Nanobody substitutions against the mRNA interferase RelE

Target, the bacterial mRNA interferase RelE: MSGKKSGSEGVYTLKFLGKALQDLKKIDFPFQKIIKEKLLILAENPDILKNNITRLSGTDEDYFRLRVGNYRVVFEKKDEQLLILVIRIGHRREVYR

Starting nanobody, numbered sequentially along its chain: EVQLVESGGGLVQPGRSLTLSCAASGFAVSTSLMGWYRQAPGKQRELVAAIVLDELFYADSVKGRFTISRDNAKNSIYLQMNSLRPEDTALYYCAKLEFVGAVDGIPIIRRYWGQGTQVTVSS

In silico complex, binder last:
Amino acid sequence: MSGKKSGSEGVYTLKFLGKALQDLKKIDFPFQKIIKEKLLILAENPDILKNNITRLSGTDEDYFRLRVGNYRVVFEKKDEQLLILVIRIGHRREVYR
Amino acid sequence: EVQLVESGGGLVQPGRSLTLSCAASGFAVSTSLMGWYRQAPGKQRELVAAIVLDELFYADSVKGRFTISRDNAKNSIYLQMNSLRPEDTALYYCAKLEFVGAVDGIPIIRRYWGQGTQVTVSS
Repeated sequence: MSGKKSGSEGVYTLKFLGKALQDLKKIDFPFQKIIKEKLLILAENPDILKNNITRLSGTDEDYFRLRVGNYRVVFEKKDEQLLILVIRIGHRREVYR
Repeated sequence: EVQLVESGGGLVQPGRSLTLSCAASGFAVSTSLMGWYRQAPGKQRELVAAIVLDELFYADSVKGRFTISRDNAKNSIYLQMNSLRPEDTALYYCAKLEFVGAVDGIPIIRRYWGQGTQVTVSS
């Protein structure tokens, strides 16, 4: 079998930290809409967006960054709980973990 | 009322092609997150292709073989399936996904499905 798994992960529950939801609300249409839609795709099957995702190093936690145009979404992917927790959202020059 | 009607499934031999169609009504596909899901017997429904605006997304299992497309004039989306394999056997669903809001950090998501069209790939 090839070394890649695709579609083997279940549908993830998507949650926002309060700060991330505030970040999202400050973003103008249409960018807010596109970010929301890509987060839905991410939750339905993260492998679909793998070319837009970078793992953030330096911790044992599964922290990642999703690229959406000029925006970046920082999230934690908790595979045991099938949970994607959105931590921060911002313009690429403003959001790092 | 959102309605989605899939068609184009059938029984085909491995290596052959099929085109699935999805006619949408009650909303515009041009501005919606649309996708194709499939559900094989005994497995969970999985998203295999998605289109939002002009961006196309595919699961690794179908990348290079399947192509999602949209015809805004017909308010329809399609799935061109080439080089079909037995593992592609599934009930295929057209879907619209909608992020309608959030309460206490929990998104409110609506998923709309058609009734599905069966694709069977067998010798």

All structures and binding changes described here are computational predictions, not experimental observations.

1. Q: What does Glu55Val + Phe99Trp, in CDR2 and CDR3, do to the starting design? A: It is predicted to impair binding severely. Glu55 forms a salt bridge with RelE's Lys38, whereas valine finds no steady partner. Trp99 keeps phenylalanine's contacts with target Phe16, Lys36 and Leu40 and also reaches Leu24. The lost charge pair, the bulkier ring or both could be responsible.

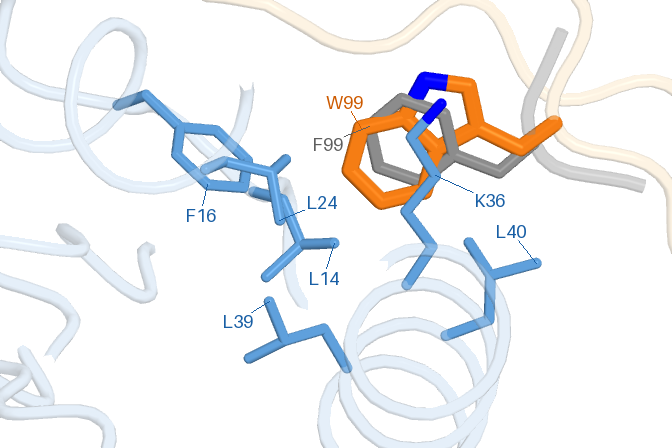
Phe99Trp, with the old side chain in gray, the new one in orange, and target residues including Phe16, Leu24, Lys36 and Leu40 in blue. Here and below, any dashes link polar atoms that lie close in one sampled model; a bond that most other predictions lack is treated as absent in the text.

2. Q: How does Ala102Val in CDR3 fare? A: It scores above the starting design and becomes the best design so far. Alanine rests against target Leu21, on a helix, while valine also touches Phe16, on a strand. The branched side chain probably covers this hydrophobic patch more fully.

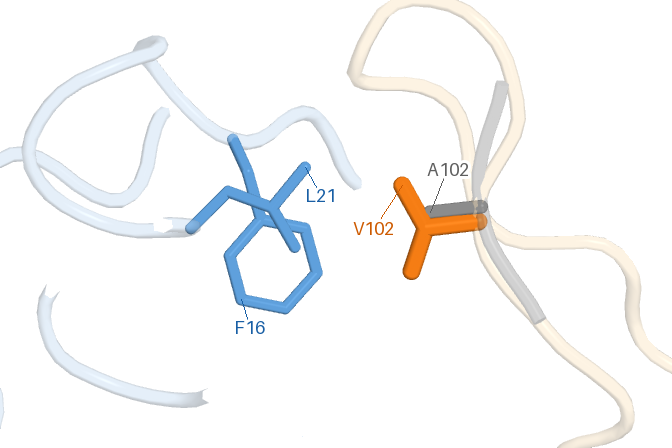
Ala102Val beside target Phe16 and Leu21.

3. Q: What happens with Tyr58Leu in CDR2? A: Predicted affinity is essentially unchanged, so Tyr58 stays. Either side chain only grazes target Ile48, suggesting a peripheral position. Elsewhere, nanobody Tyr37 stops packing against target Glu44, as does nanobody Phe99 against target Leu40, without evident cost.

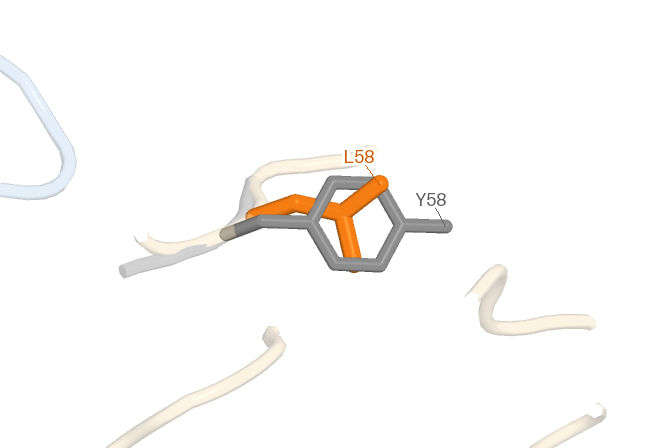
Tyr58Leu, with no target residue near enough to draw.

4. Q: What about Ile106Thr in CDR3? A: It scores level with the best design so far and is not kept. Isoleucine lies against target Lys15, while the smaller, polar threonine only brushes Leu14 and Lys15. That packing apparently contributes little.

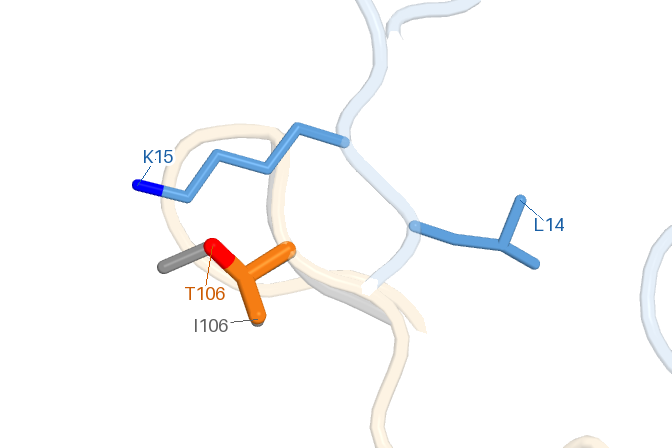
Ile106Thr next to target Leu14 and Lys15.

5. Q: How does the prediction respond to Gly105Thr in CDR3? A: It hardly moves, and glycine is retained. Both residues form a backbone-to-backbone hydrogen bond with target Phe16, an interaction that needs no side chain. Threonine adds packing against Phe16, but with no net benefit.

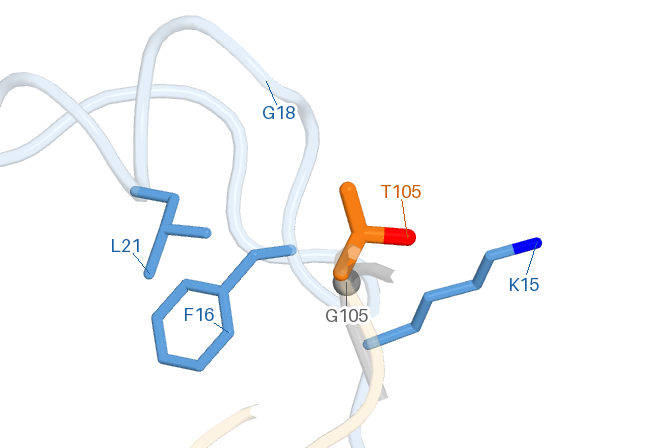
Gly105Thr with target Lys15, Phe16, Gly18 and Leu21.

6. Q: What is the effect of Phe99Gln in CDR3? A: Predicted affinity decreases sharply. The phenyl ring sits among target Phe16, Lys36 and Leu40, whereas glutamine loses Phe16 and only skims the others. Nanobody Val102 also loses its hold on target Phe16 and Leu21, and nanobody Phe57 on target Ile41, and new contacts elsewhere do not compensate. A polar amide seems a poor replacement for a ring on this largely nonpolar surface.

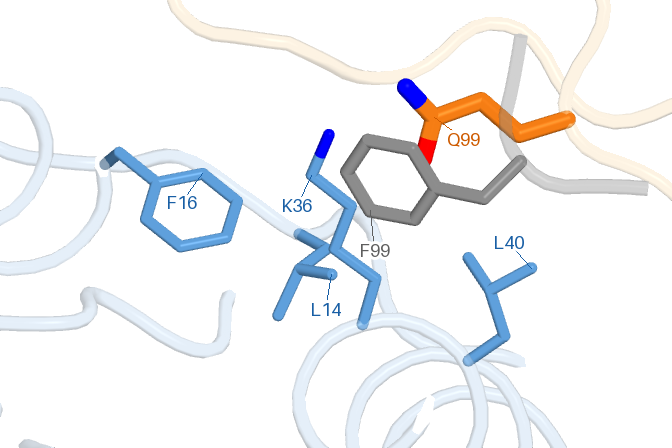
Phe99Gln among target Leu14, Phe16, Lys36 and Leu40.

7. Q: Where does Leu53Ile in CDR2 land? A: It comes out about even in the prediction and is set aside. Both isomers pack against Ile34 on a target helix, so this hydrophobic contact appears indifferent to where the side chain branches.

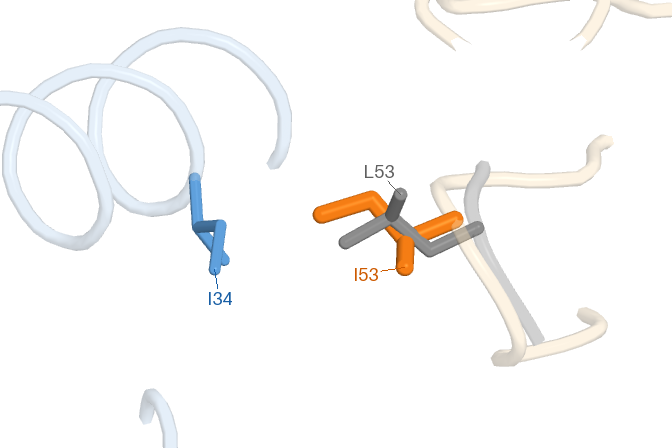
Leu53Ile beside target Ile34.

8. Q: And Val52Tyr, also in CDR2? A: Predicted binding stays about the same, so the substitution is not adopted. Valine touches target Glu37, and tyrosine extends to Ile34 as well. However, nanobody Leu53 loses its own contact with Ile34, and the backbone hydrogen bond between nanobody Thr31 and target Lys33 disappears. The gain and losses may cancel.

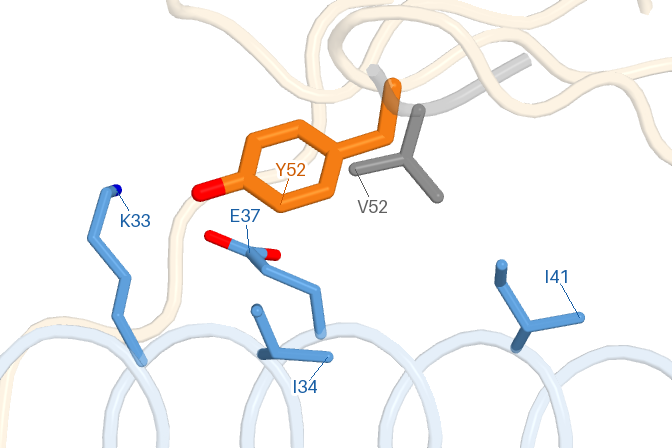
Val52Tyr with target Lys33, Ile34, Glu37 and Ile41.

9. Q: What comes of Glu98Tyr + Gly105Thr in CDR3? A: The variant scores below the best design so far. Thr105 again keeps the backbone bond to target Phe16 and packs against it. Since that substitution alone is neutral, the cost probably comes from Glu98Tyr or the combination. Position 98 makes only glancing contact with target Leu40 before and after, so the contacts offer no clear explanation.

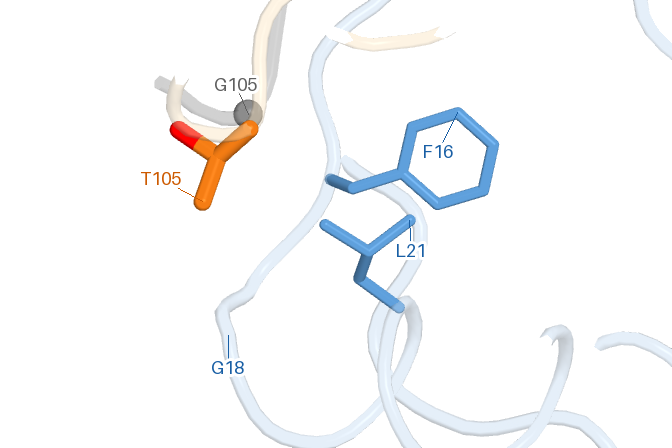
Gly105Thr near target Phe16, Gly18 and Leu21.

10. Q: How does Val52Leu + Leu53Tyr in CDR2 compare? A: The pair is predicted to improve binding and joins Val102 in the best design so far. Position 52 still meets target Glu37 and position 53 still meets Ile34, while nanobody Leu97 gains contact with target Glu44 and some framework contacts drop away. The larger side chains may fit the helical surface more closely, but neither substitution can take the credit alone.

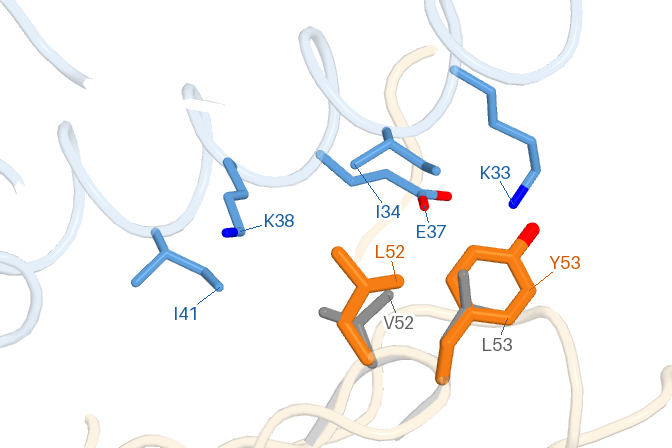
Val52Leu + Leu53Tyr with target Lys33, Ile34, Glu37, Lys38 and Ile41.

11. Q: What does Leu52Trp do in this CDR2 loop? A: It comes out behind in the prediction, and Leu52 remains. Tryptophan spreads beyond target Glu37 to Lys33 and Ile34, but nanobody Tyr53 loses Ile34 and nanobody Thr31 loses its hydrogen bond to Lys33. Tyrosine at 52 makes a similar trade and only breaks even, so a ring here seems to gain contacts at its neighbours' expense.

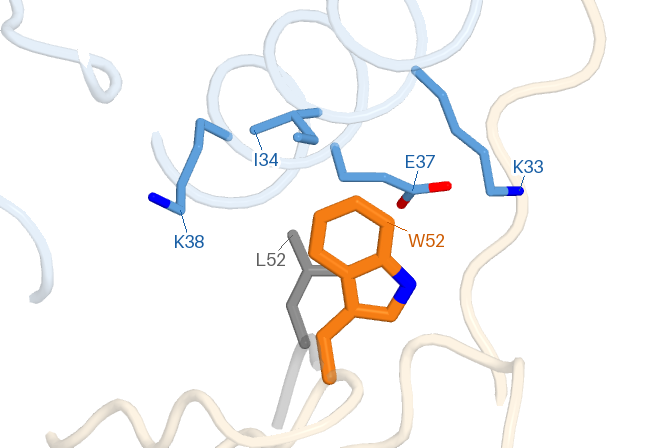
Leu52Trp alongside target Lys33, Ile34, Glu37 and Lys38.

12. Q: What follows from Leu97Tyr in CDR3? A: The variant scores far below the best design so far. Leucine lies against target Glu44, whereas tyrosine contacts Leu40 instead. The long, rigid ring may fit poorly against this helical surface, though the change of partner alone does not explain so large a drop.

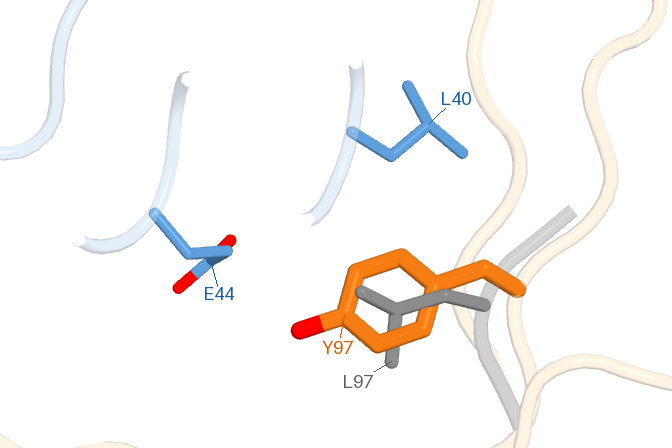
Leu97Tyr with target Leu40 and Glu44.

13. Q: How does Phe99Gln behave with Leu52 and Tyr53 in place? A: It is again predicted to impair binding greatly. Glutamine packs against target Lys36 but gives up the ring's contacts with Phe16 and Leu40. This time the rest of the interface holds, which strengthens the inference that Phe99's own hydrophobic packing matters.

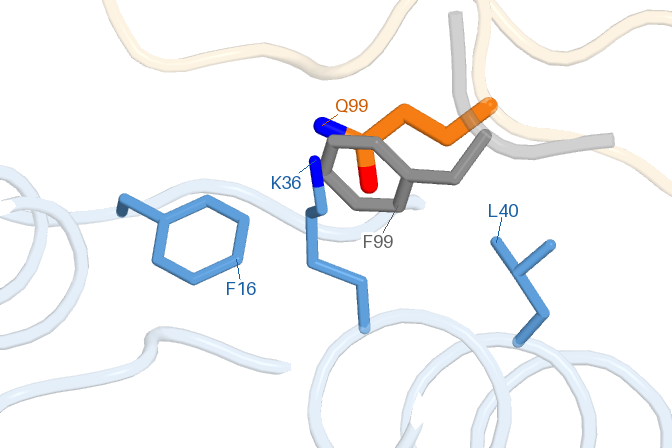
Phe99Gln beside target Phe16, Lys36 and Leu40.

14. Q: What about Thr31Ser + Val102Ile, in CDR1 and CDR3? A: Predicted affinity holds steady, and neither is carried forward. Serine preserves the backbone hydrogen bond to target Lys33, and isoleucine covers target Phe16 and Leu21 as valine does. Together, these conservative substitutions appear to do the same jobs as the residues they replace.

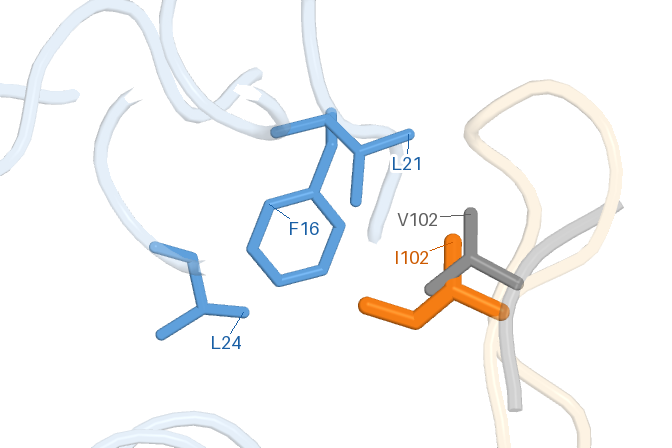
Val102Ile near target Phe16, Leu21 and Leu24.

15. Q: How does Leu33Ile + Phe99Leu, in CDR1 and CDR3, turn out? A: It falls far behind in the prediction. Nanobody Leu33 touches target Glu37, Leu40 and Ile41, and isoleucine loses Leu40. Leucine at 99 keeps target Lys36 and Leu40 but no longer reaches Phe16. That echoes the glutamine variants, although the two substitutions cannot be separated here.

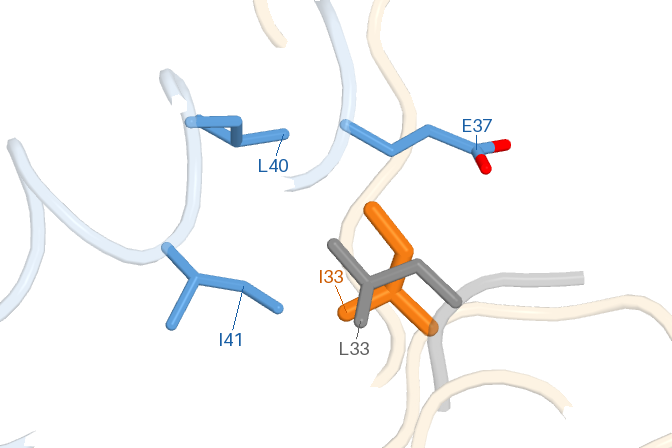
Leu33Ile with target Glu37, Leu40 and Ile41.

16. Q: What happens with Pro107Val in CDR3? A: Predicted affinity increases, making this the best design so far. Valine keeps proline's packing against target Leu14 and Phe16 and adds a backbone-to-backbone hydrogen bond with Leu14. Proline has no amide hydrogen to donate, so replacing it plausibly lets the loop pair more fully with RelE's strand.

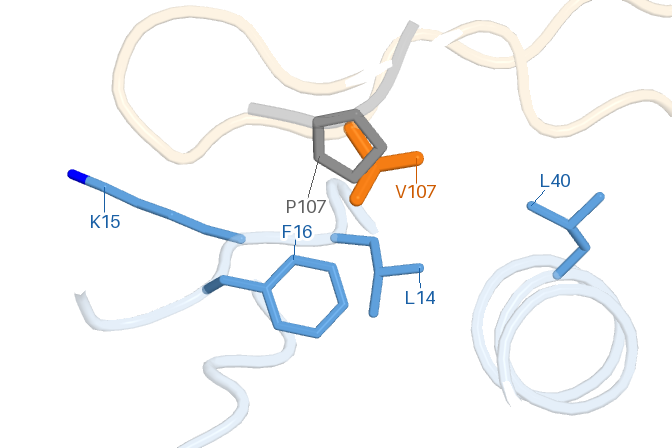
Pro107Val beside target Leu14, Lys15, Phe16 and Leu40.

17. Q: What is the effect of Thr31Arg in CDR1? A: It scores on a par with the best design so far, so Thr31 stays. The backbone hydrogen bond to target Lys33 persists, and the long, charged side chain finds no new partner. Side-chain identity seems to matter little here.

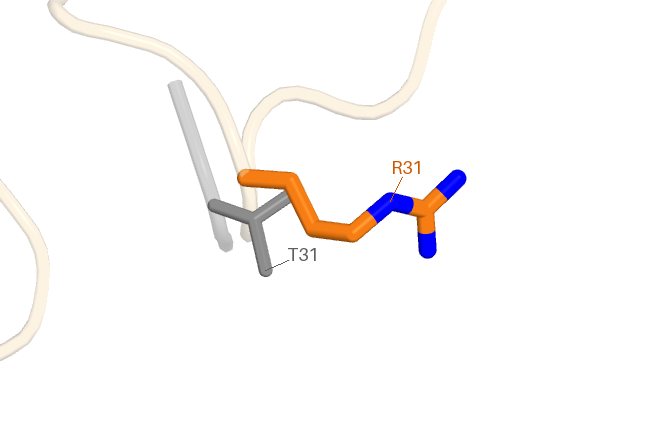
Thr31Arg, with no target residue close enough to show.

The best design overall is variant 16, which carries Val52Leu + Leu53Tyr + Ala102Val + Pro107Val. It scores far above the starting design, and its interface is predicted with confidence.

Final nanobody: EVQLVESGGGLVQPGRSLTLSCAASGFAVSTSLMGWYRQAPGKQRELVAAILYDELFYADSVKGRFTISRDNAKNSIYLQMNSLRPEDTALYYCAKLEFVGVVDGIVIIRRYWGQGTQVTVSS

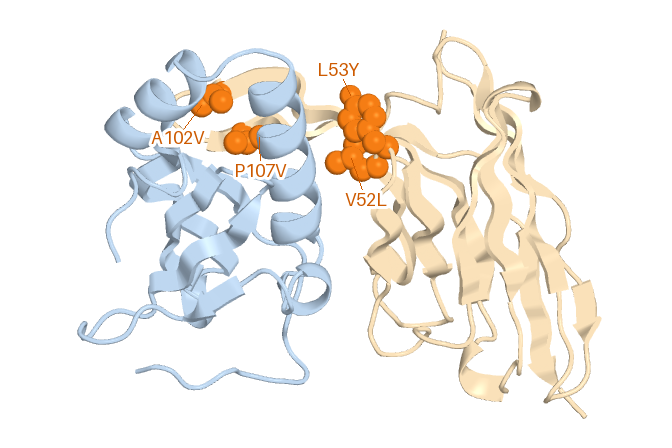
The final complex, with RelE in pale blue, the nanobody in pale orange and the side chains that differ from the start as orange spheres.

Against RelE, the predictions favor a CDR3 that pairs with the target strand and covers the hydrophobic surface beside it. Nanobody Gly105 and Val107 make backbone hydrogen bonds to target Phe16 and Leu14, with valine preferred over proline at 107. Phenylalanine at 99 spans target Phe16, Lys36 and Leu40, and a branched hydrophobic residue such as valine at 102 covers target Phe16 and Leu21.

Along the target helices, the predictions favor leucine at nanobody position 97, against target Leu40 and Glu44, and the Leu52 and Tyr53 pair, against target Glu37 and Ile34. In the final model, Tyr53 also hydrogen-bonds to target Lys33, and nanobody Leu33 and Phe57 pack around target Ile41. Nanobody Glu55, Asp60 and Arg111 form salt bridges with target Lys38, Lys50 and Glu44, respectively, though no variant tests any of these alone.

The predictions argue against glutamine at 99, tyrosine at 97 and tryptophan at 52. Every variant that replaces Phe99 falls far behind, alone or in combination, so that ring is best left in place.